# Editing a minibinder against a BetI-type repressor domain

The binder covers a mostly helical surface of its target, a BetI-type transcriptional repressor C-terminal domain-containing protein from Pseudomonas. On this surface, glycines and hydrophobic side chains lie among polar and charged residues.

Target sequence: MGIEGFKATWQAQIPELSKRIKANWYRQLTAVSASPTPAAATEAALIAKGYLVGLLDAEAIDEPAASLLGGYLVHIEQDVMARLGSS

Starting minibinder, 92 residues: SHIDLKKTFSSPEEFEKFMKKQKKKIRKMLKKAEETNDEKEMKELAQYILDVKTVAERYANENPENRTPEMYIFFWFLFRIFVRVMALLAAQ

The two are predicted to dock like this:
């Protein structure tokens, strides 16, 4: 499944979350994507990963949803790391 | 249980098989560590996960084409189990 298909798949898992949780999740994804350094990106990604584990533990999302959202987060993290490491 | 930190992959199919194998093995190691409540087994699993992550990250970094949705989900899985193991160790 390509990046576009992966993104479309996990968006279907979001509609069941409260507006506050959705806004917080998107804000954390933005922090990862907008990170100015590899260290900042790592820190932002770790915070976002912890938030996602919290949603899973609180049963706000199930395992399949967590896997899709977690995969997307790792993808964003690796994309930003590649951008910051290119010359 | 040890992984060869120098392991390489000759094809994407070989790497996919590696990921499937490691998921099964890590789940088995976690189940055993939880059932025995054995701190030594928890530490061994934590180190094993870090070693698997090292091998997989090297493959991901060798070529952008090596990065797949399945691999991103695998890295998420490694993170989740690592956090679970650290929580178990903290409870000792």
């Amino acid at each position: 499944m390509g990046i576009e298909g992966f993104k479309a798949t996990w968006q279907a898992q979001i509609p069941e979350l409260s507006k506050r949780i959705k806004a917080n999740w998107y804000r954390q994804l933005t922090a990862v994507s907008a990170s100015p350094t590899p260290a900042a990106a790592t820190e932002a990604a770790l915070i976002a990963k912890g938030y996602l584990v919290g949603l899973l533990d609180a049963e706000a999302i199930d395992e399949p949803a967590a896997s899709l959202l977690g995969g997307y987060l790792v993808h964003i993290e690796q994309d930003v790391m590649a951008r910051l490491g290119s010359s | 249980s040890h992984i060869d930190l120098k392991k390489t992959f000759s094809s994407p199919e070989e790497f996919e098989k590696f990921m499937k194998k490691q998921k099964k093995k890590i789940r088995k190691m976690l189940k055993k560590a939880e059932e025995t409540n054995d701190e030594k087994e928890m530490k061994e699993l934590a180190q094993y996960i870090l070693d698997v992550k090292t091998v997989a990250e090297r493959y991901a970094n060798e070529n952008p084409e090596n990065r797949t949705p399945e691999m991103y989900i695998f890295f998420w899985f490694l993170f989740r189990i690592f956090v679970r193991v650290m929580a178990l160790l903290a409870a000792q």

All structures and outcomes here come from computation, not measurement. Each design is made from the running best, initially the starting binder, and compared with it.

## Design 1: R80→L

What happens when leucine replaces an arginine on the binder's third helix?

Prediction: Predicted binding is greatly reduced. Binder R80 rests against target L56 and forms a salt bridge with target E63, whereas the variant has no reliable placement. Leucine cannot pair with a carboxylate, which may explain the loss.

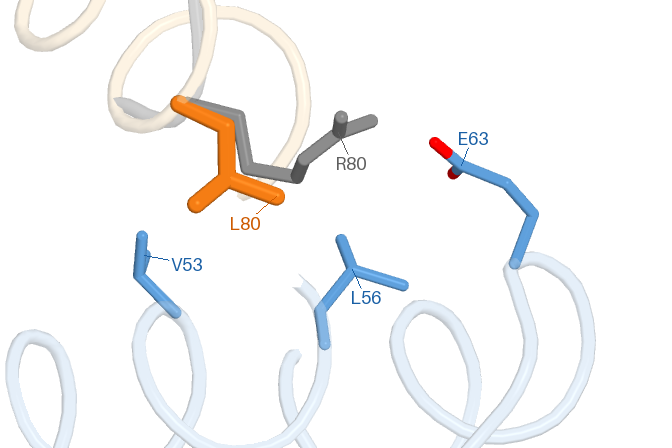
R80→L overlaid on the earlier pose, with the old side chain gray, the new one orange and target V53, L56 and E63 blue. The close-ups each come from a single predicted structure, whose polar contacts are dashed; only those that persist from model to model count as bonds in the text.

## Design 2: H2→Y

Does a larger ring near the binder's N-terminus matter?

Prediction: The edit is predicted to be tolerated, with little change. Neither histidine nor tyrosine at this loop position makes lasting contact with the target. The edit is not kept.

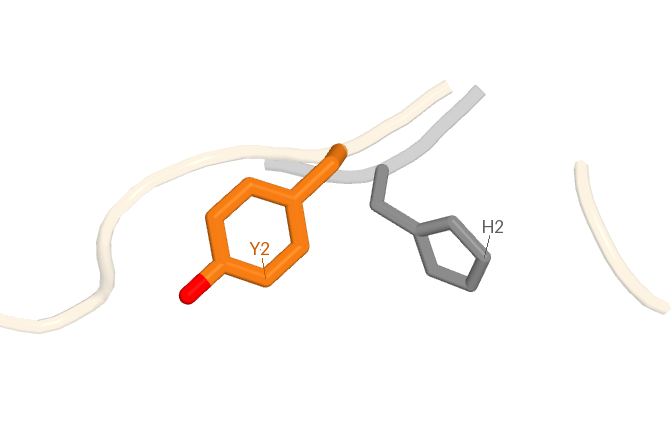
H2→Y, with no target residue near enough to show.

## Design 3: W76→E

Can glutamate stand in for the tryptophan on helix 3?

Prediction: The edit is predicted to destabilize the complex severely. Binder W76 lies against target K49, L52, V53, A66 and G70 and hydrogen-bonds to the A66 backbone. With glutamate, no dependable pose emerges, probably because both the broad ring and its hydrogen-bond donor are gone.

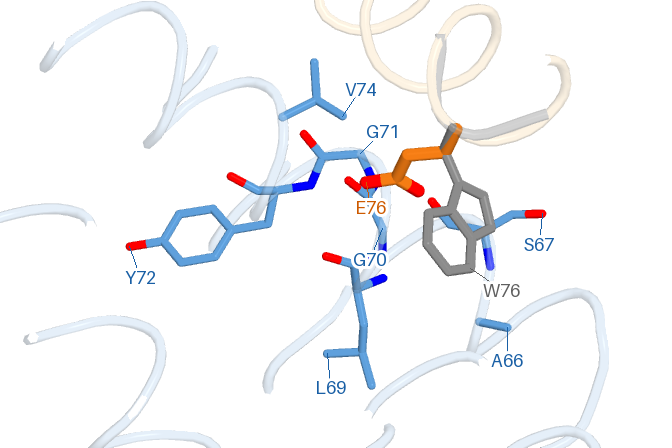
W76→E overlaid on the earlier pose, beside target A66, S67, G70 and V74.

## Design 4: R67→E + F75→Y + F79→Y

What follows from reversing a loop charge and adding hydroxyls to two rings?

Prediction: The predicted effect is negative. Binder R67 only grazes target Q78 and A82, while E67 sits near the like charge of target D79. Binder Y75 retains target V74 and adds Q78, and binder Y79 retains target K49. Elsewhere, binder W76 loses its packing against target A66. Repulsion and lost packing are plausible causes, but no edit is isolated.

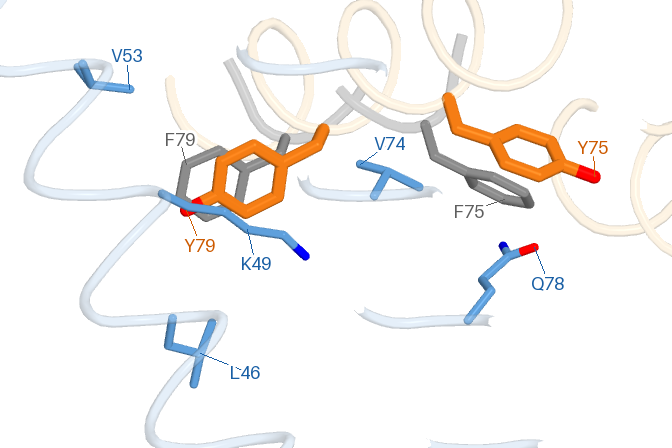
F75→Y and F79→Y with target K49, V74 and Q78.

## Design 5: R67→E + P69→N + Y72→F

How does that charge reversal fare alongside two edits early in helix 3?

Prediction: The combination is predicted to be very damaging. In the running best, binder P69 meets target M1, and binder Y72 meets target G71, V74, H75 and Q78. The variant cannot be placed with confidence, so the effects of the new charge, lost proline and missing hydroxyl remain entangled.

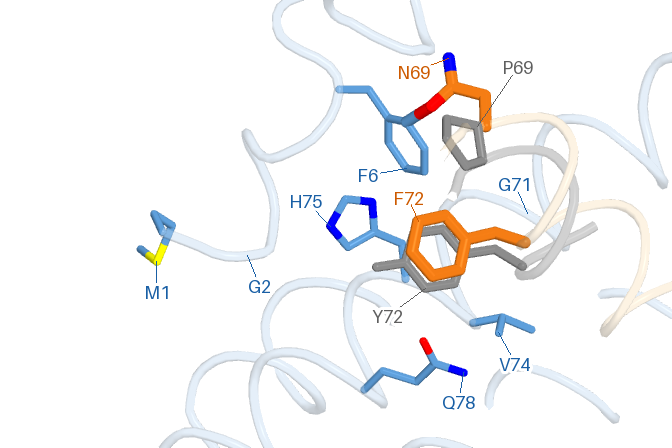
P69→N and Y72→F with target M1, F6, H75 and Q78.

## Design 6: Y72→H + W76→H + F79→I

Can smaller side chains do the work of three aromatic residues?

Prediction: Predicted binding is sharply reduced. The original rings span the target from K49 to Q78, and their replacements yield no trustworthy pose. The histidines and isoleucine may cover too little of this surface.

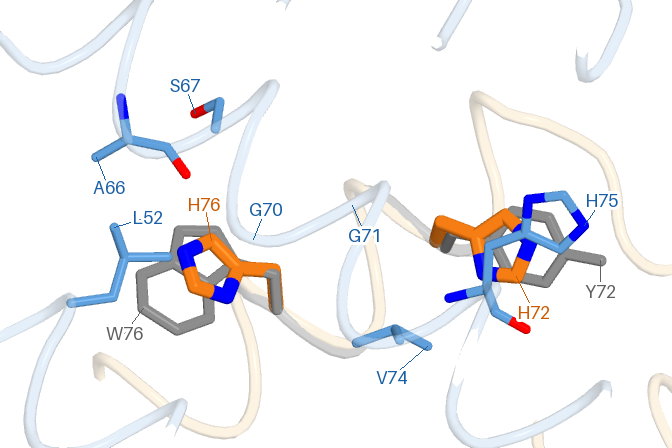
Y72→H and W76→H overlaid on the earlier pose, near target L52, A66, G71 and H75.

## Design 7: Y72→R

Does arginine suit binder position 72?

Prediction: The predicted effect is strongly negative. Tyrosine lies over target G71, V74, H75 and Q78, but arginine leaves the binder's placement uncertain. Glycine exposes a shallow patch on a helix, which probably suits a flat ring better than a flexible, charged chain.

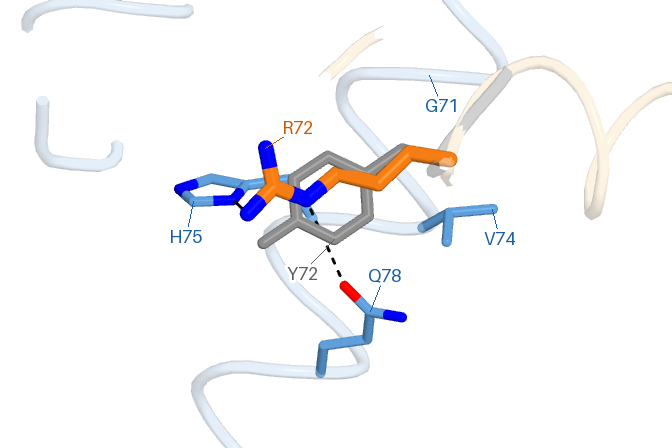
Y72→R with target G71, V74, H75 and Q78.

## Design 8: Y72→I + I73→Y + F79→Y

What if neighbouring tyrosine and isoleucine trade places while binder F79 gains a hydroxyl?

Prediction: These edits are predicted to destabilize the complex greatly. Binder I73 originally touches target F6 and S67, and the variant has no convincing pose. The swap may misplace the ring, although the contribution of each edit is unknown.

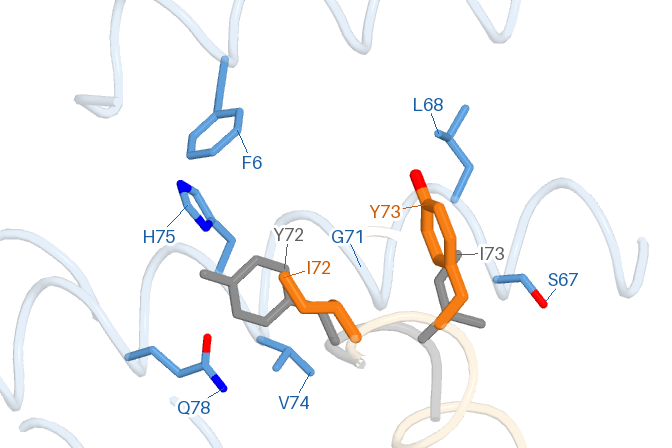
Y72→I and I73→Y with target F6, S67, G71 and H75.

## Design 9: W76→M

Is a hydrophobic methionine enough at binder position 76?

Prediction: Predicted binding is heavily reduced. Tryptophan's packing and its hydrogen bond to target A66 give way to an uncertain pose. Since glutamate also fares badly, the site seems to need the indole's shape, its donor or both.

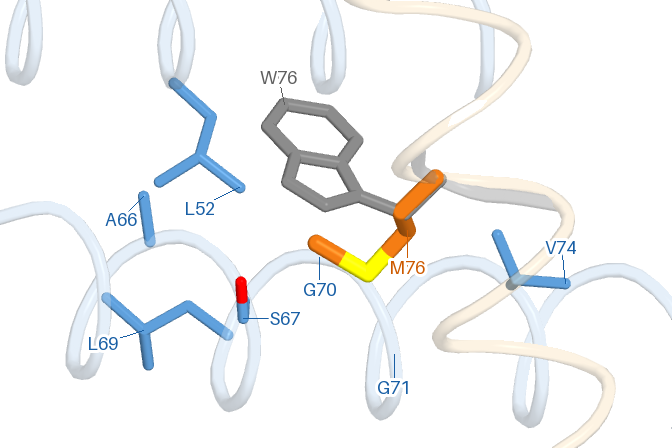
W76→M overlaid on the earlier pose, near target L52, A66 and G70.

## Design 10: F79→R

How does the target receive arginine in place of binder F79?

Prediction: The edit is predicted to be highly damaging. Phenylalanine leans on target K49, whose long hydrocarbon stem can support a ring. Arginine gives no reliable pose, perhaps because it removes that ring and brings positive charges together.

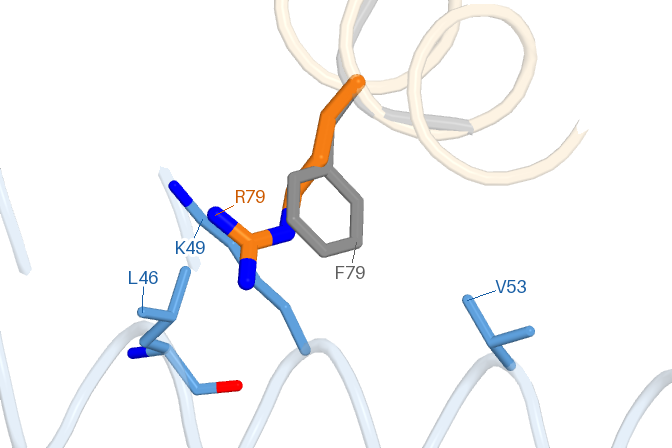
F79→R overlaid on the earlier pose, beside target L46, K49 and V53.

## Design 11: M71→I + Y72→R + I73→G

What comes of editing three consecutive helix residues?

Prediction: The predicted effect is large and negative. Binder M71 merely brushes target Q78, while binder Y72 and I73 sit against the target, and the variant lacks a credible pose. Y72→R is very damaging by itself in design 7, so any further cost from isoleucine or helix-loosening glycine is hidden.

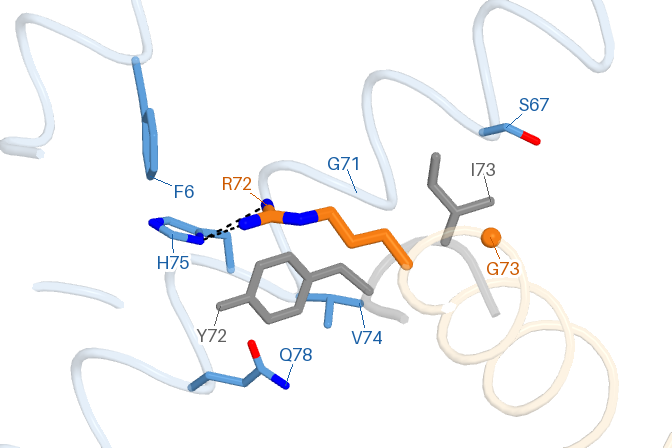
Y72→R and I73→G with target F6, S67, V74 and Q78.

## Design 12: Y72→N + F75→S + W76→M

Can two small polar residues and a methionine replace three rings?

Prediction: Predicted binding is reduced by a wide margin. Binder Y72 and F75 both normally contact target V74, and the variant finds no dependable placement. W76→M could suffice to explain this, given design 9.

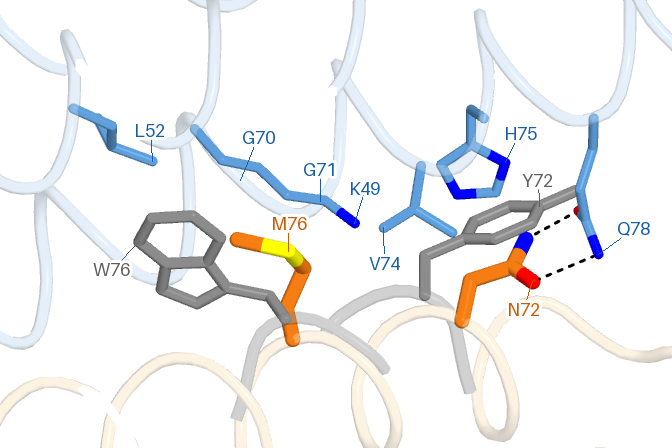
Y72→N and W76→M with target K49, L52, G71 and V74.

## Design 13: Y72→F

What if binder Y72 loses only its hydroxyl?

Prediction: The edit is predicted to destabilize the complex, though less than arginine here. Phenylalanine still meets target G71, V74, H75 and Q78, so the contacts do not explain the decline. The starting binder remains the running best.

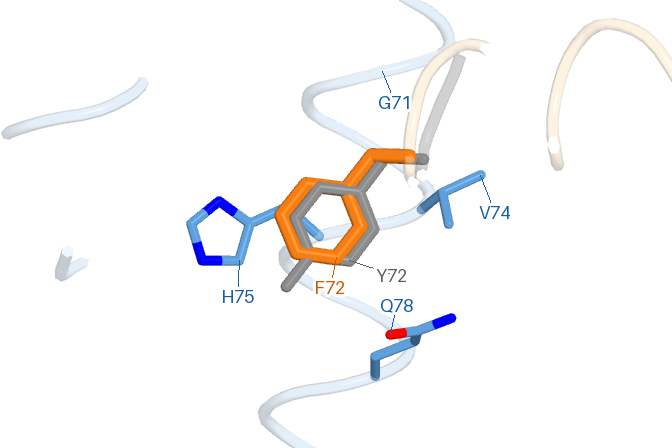
Y72→F with target G71, V74, H75 and Q78.

## Design 14: A60→S

What does adding a hydroxyl on helix 2 do?

Prediction: Predicted binding is improved. Binder A60 has no persistent target contact, but S60 hydrogen-bonds to target Q78. Binder R67 also gains a hydrogen bond and packing with that glutamine, suggesting that serine helps organize a small polar network. This design becomes the running best.

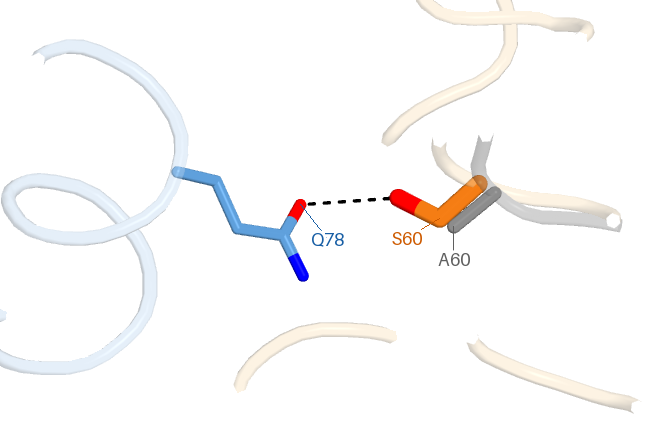
A60→S with target Q78.

## Design 15: H2→Y

With binder S60 in place, how does the N-terminal tyrosine fare?

Prediction: Predicted binding is essentially unchanged. As before, neither residue engages the target steadily, and the running best keeps its histidine.

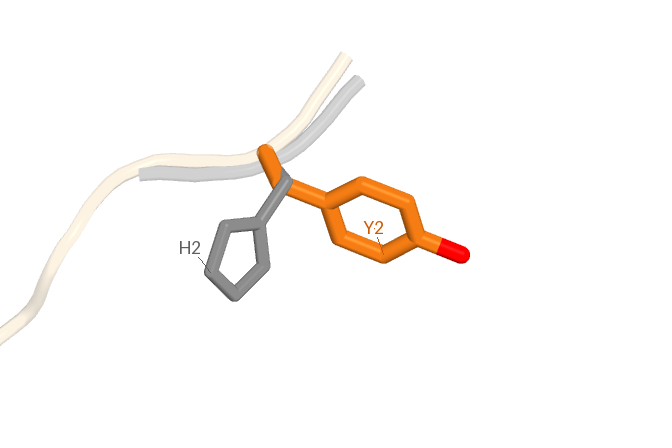
H2→Y with the old binder overlaid on the new pose and no target residue close enough to draw.

## Design 16: Y72→N

Can asparagine serve at binder position 72, beside the new hydrogen bonds?

Prediction: The edit is predicted to be severely damaging. Asparagine keeps contact with target G71, V74 and H75 but loses Q78. Binder R67 also loses its hydrogen bond and packing with target Q78, so tyrosine's reach may help support that network.

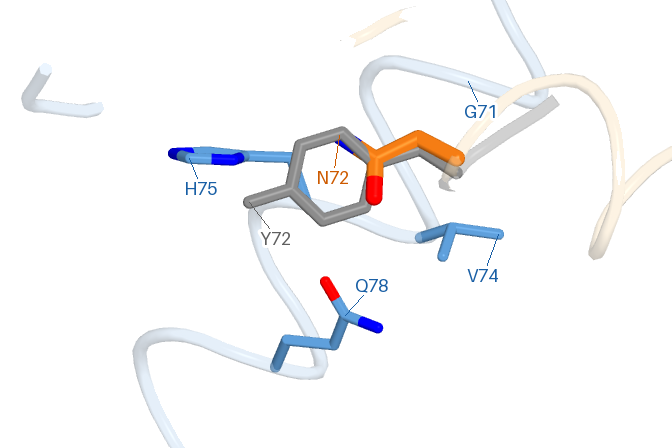
Y72→N with target G71, V74, H75 and Q78.

## Design 17: Y72→S

Does a hydroxyl without the ring suffice?

Prediction: Predicted binding is much reduced. Serine touches target G71 and V74 but no longer H75 or Q78, and binder R67 loses its hydrogen bond to target Q78. Taken together, the edits here suggest that the site favors the whole tyrosine, both ring and hydroxyl.

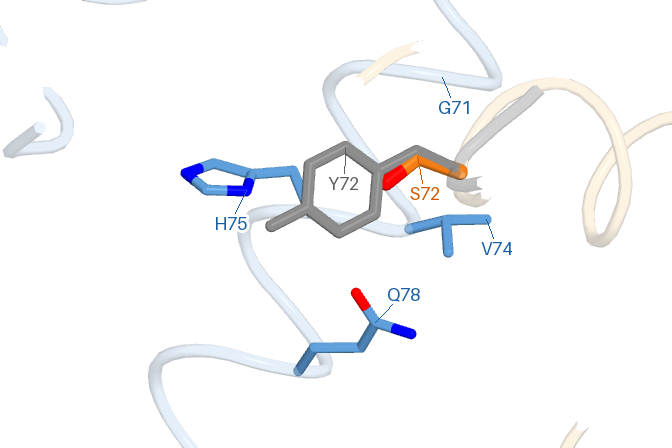
Y72→S with target G71, V74, H75 and Q78.

## Design 18: I3→V + N37→G + F82→Y

What results from two loop edits and a new hydroxyl on helix 3?

Prediction: The combination is predicted to be advantageous. None of these binder positions holds a steady target contact before or after, so the contacts offer no explanation and no single edit earns the credit. All three are carried forward.

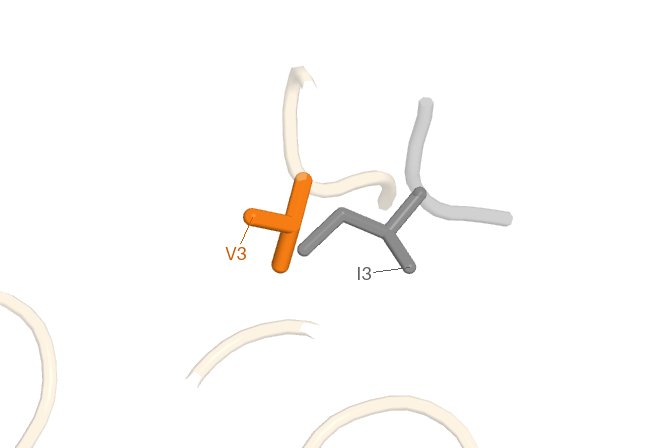
I3→V, with no target residue near enough to show.

## What the predictions favor

Design 18 is the best overall, carrying I3→V + N37→G + A60→S + F82→Y. Its predicted binding is greatly improved over the start, and its interface is modelled with confidence.

Final sequence: SHVDLKKTFSSPEEFEKFMKKQKKKIRKMLKKAEETGDEKEMKELAQYILDVKTVAERYSNENPENRTPEMYIFFWFLFRIYVRVMALLAAQ

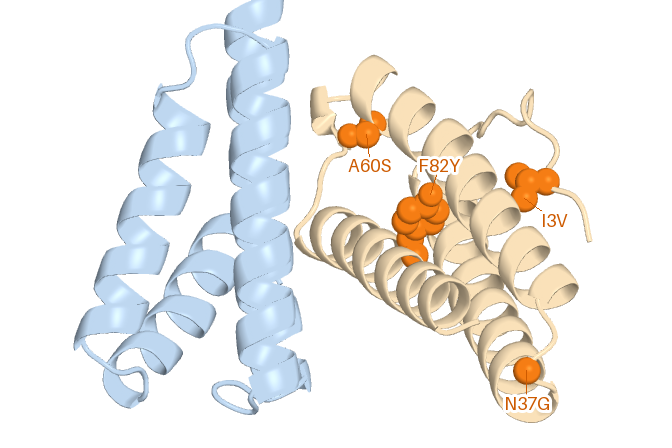
The final complex, with the target pale blue, the binder pale orange and side chains that differ from the start as orange spheres.

The predictions favor an aromatic face on the binder's third helix. Tryptophan at 76 covers target K49, L52, A66 and G70 and hydrogen-bonds to the A66 backbone. Tyrosine at 72 reaches target F6, G71, V74, H75 and Q78, and phenylalanine at 79 lies against target K49. Binder P69, I73 and F75 add nonpolar packing, although none is tested alone.

They also favor polar partners on either side of that face: arginine at binder position 80 for target E63, and serine at binder position 60, joined by binder R67, for target Q78. They argue against shrinking or charging the rings at binder positions 72 and 76, removing the hydroxyl at 72, or giving up the salt bridge. More tentatively, they discourage placing like charges beside target K49 or D79.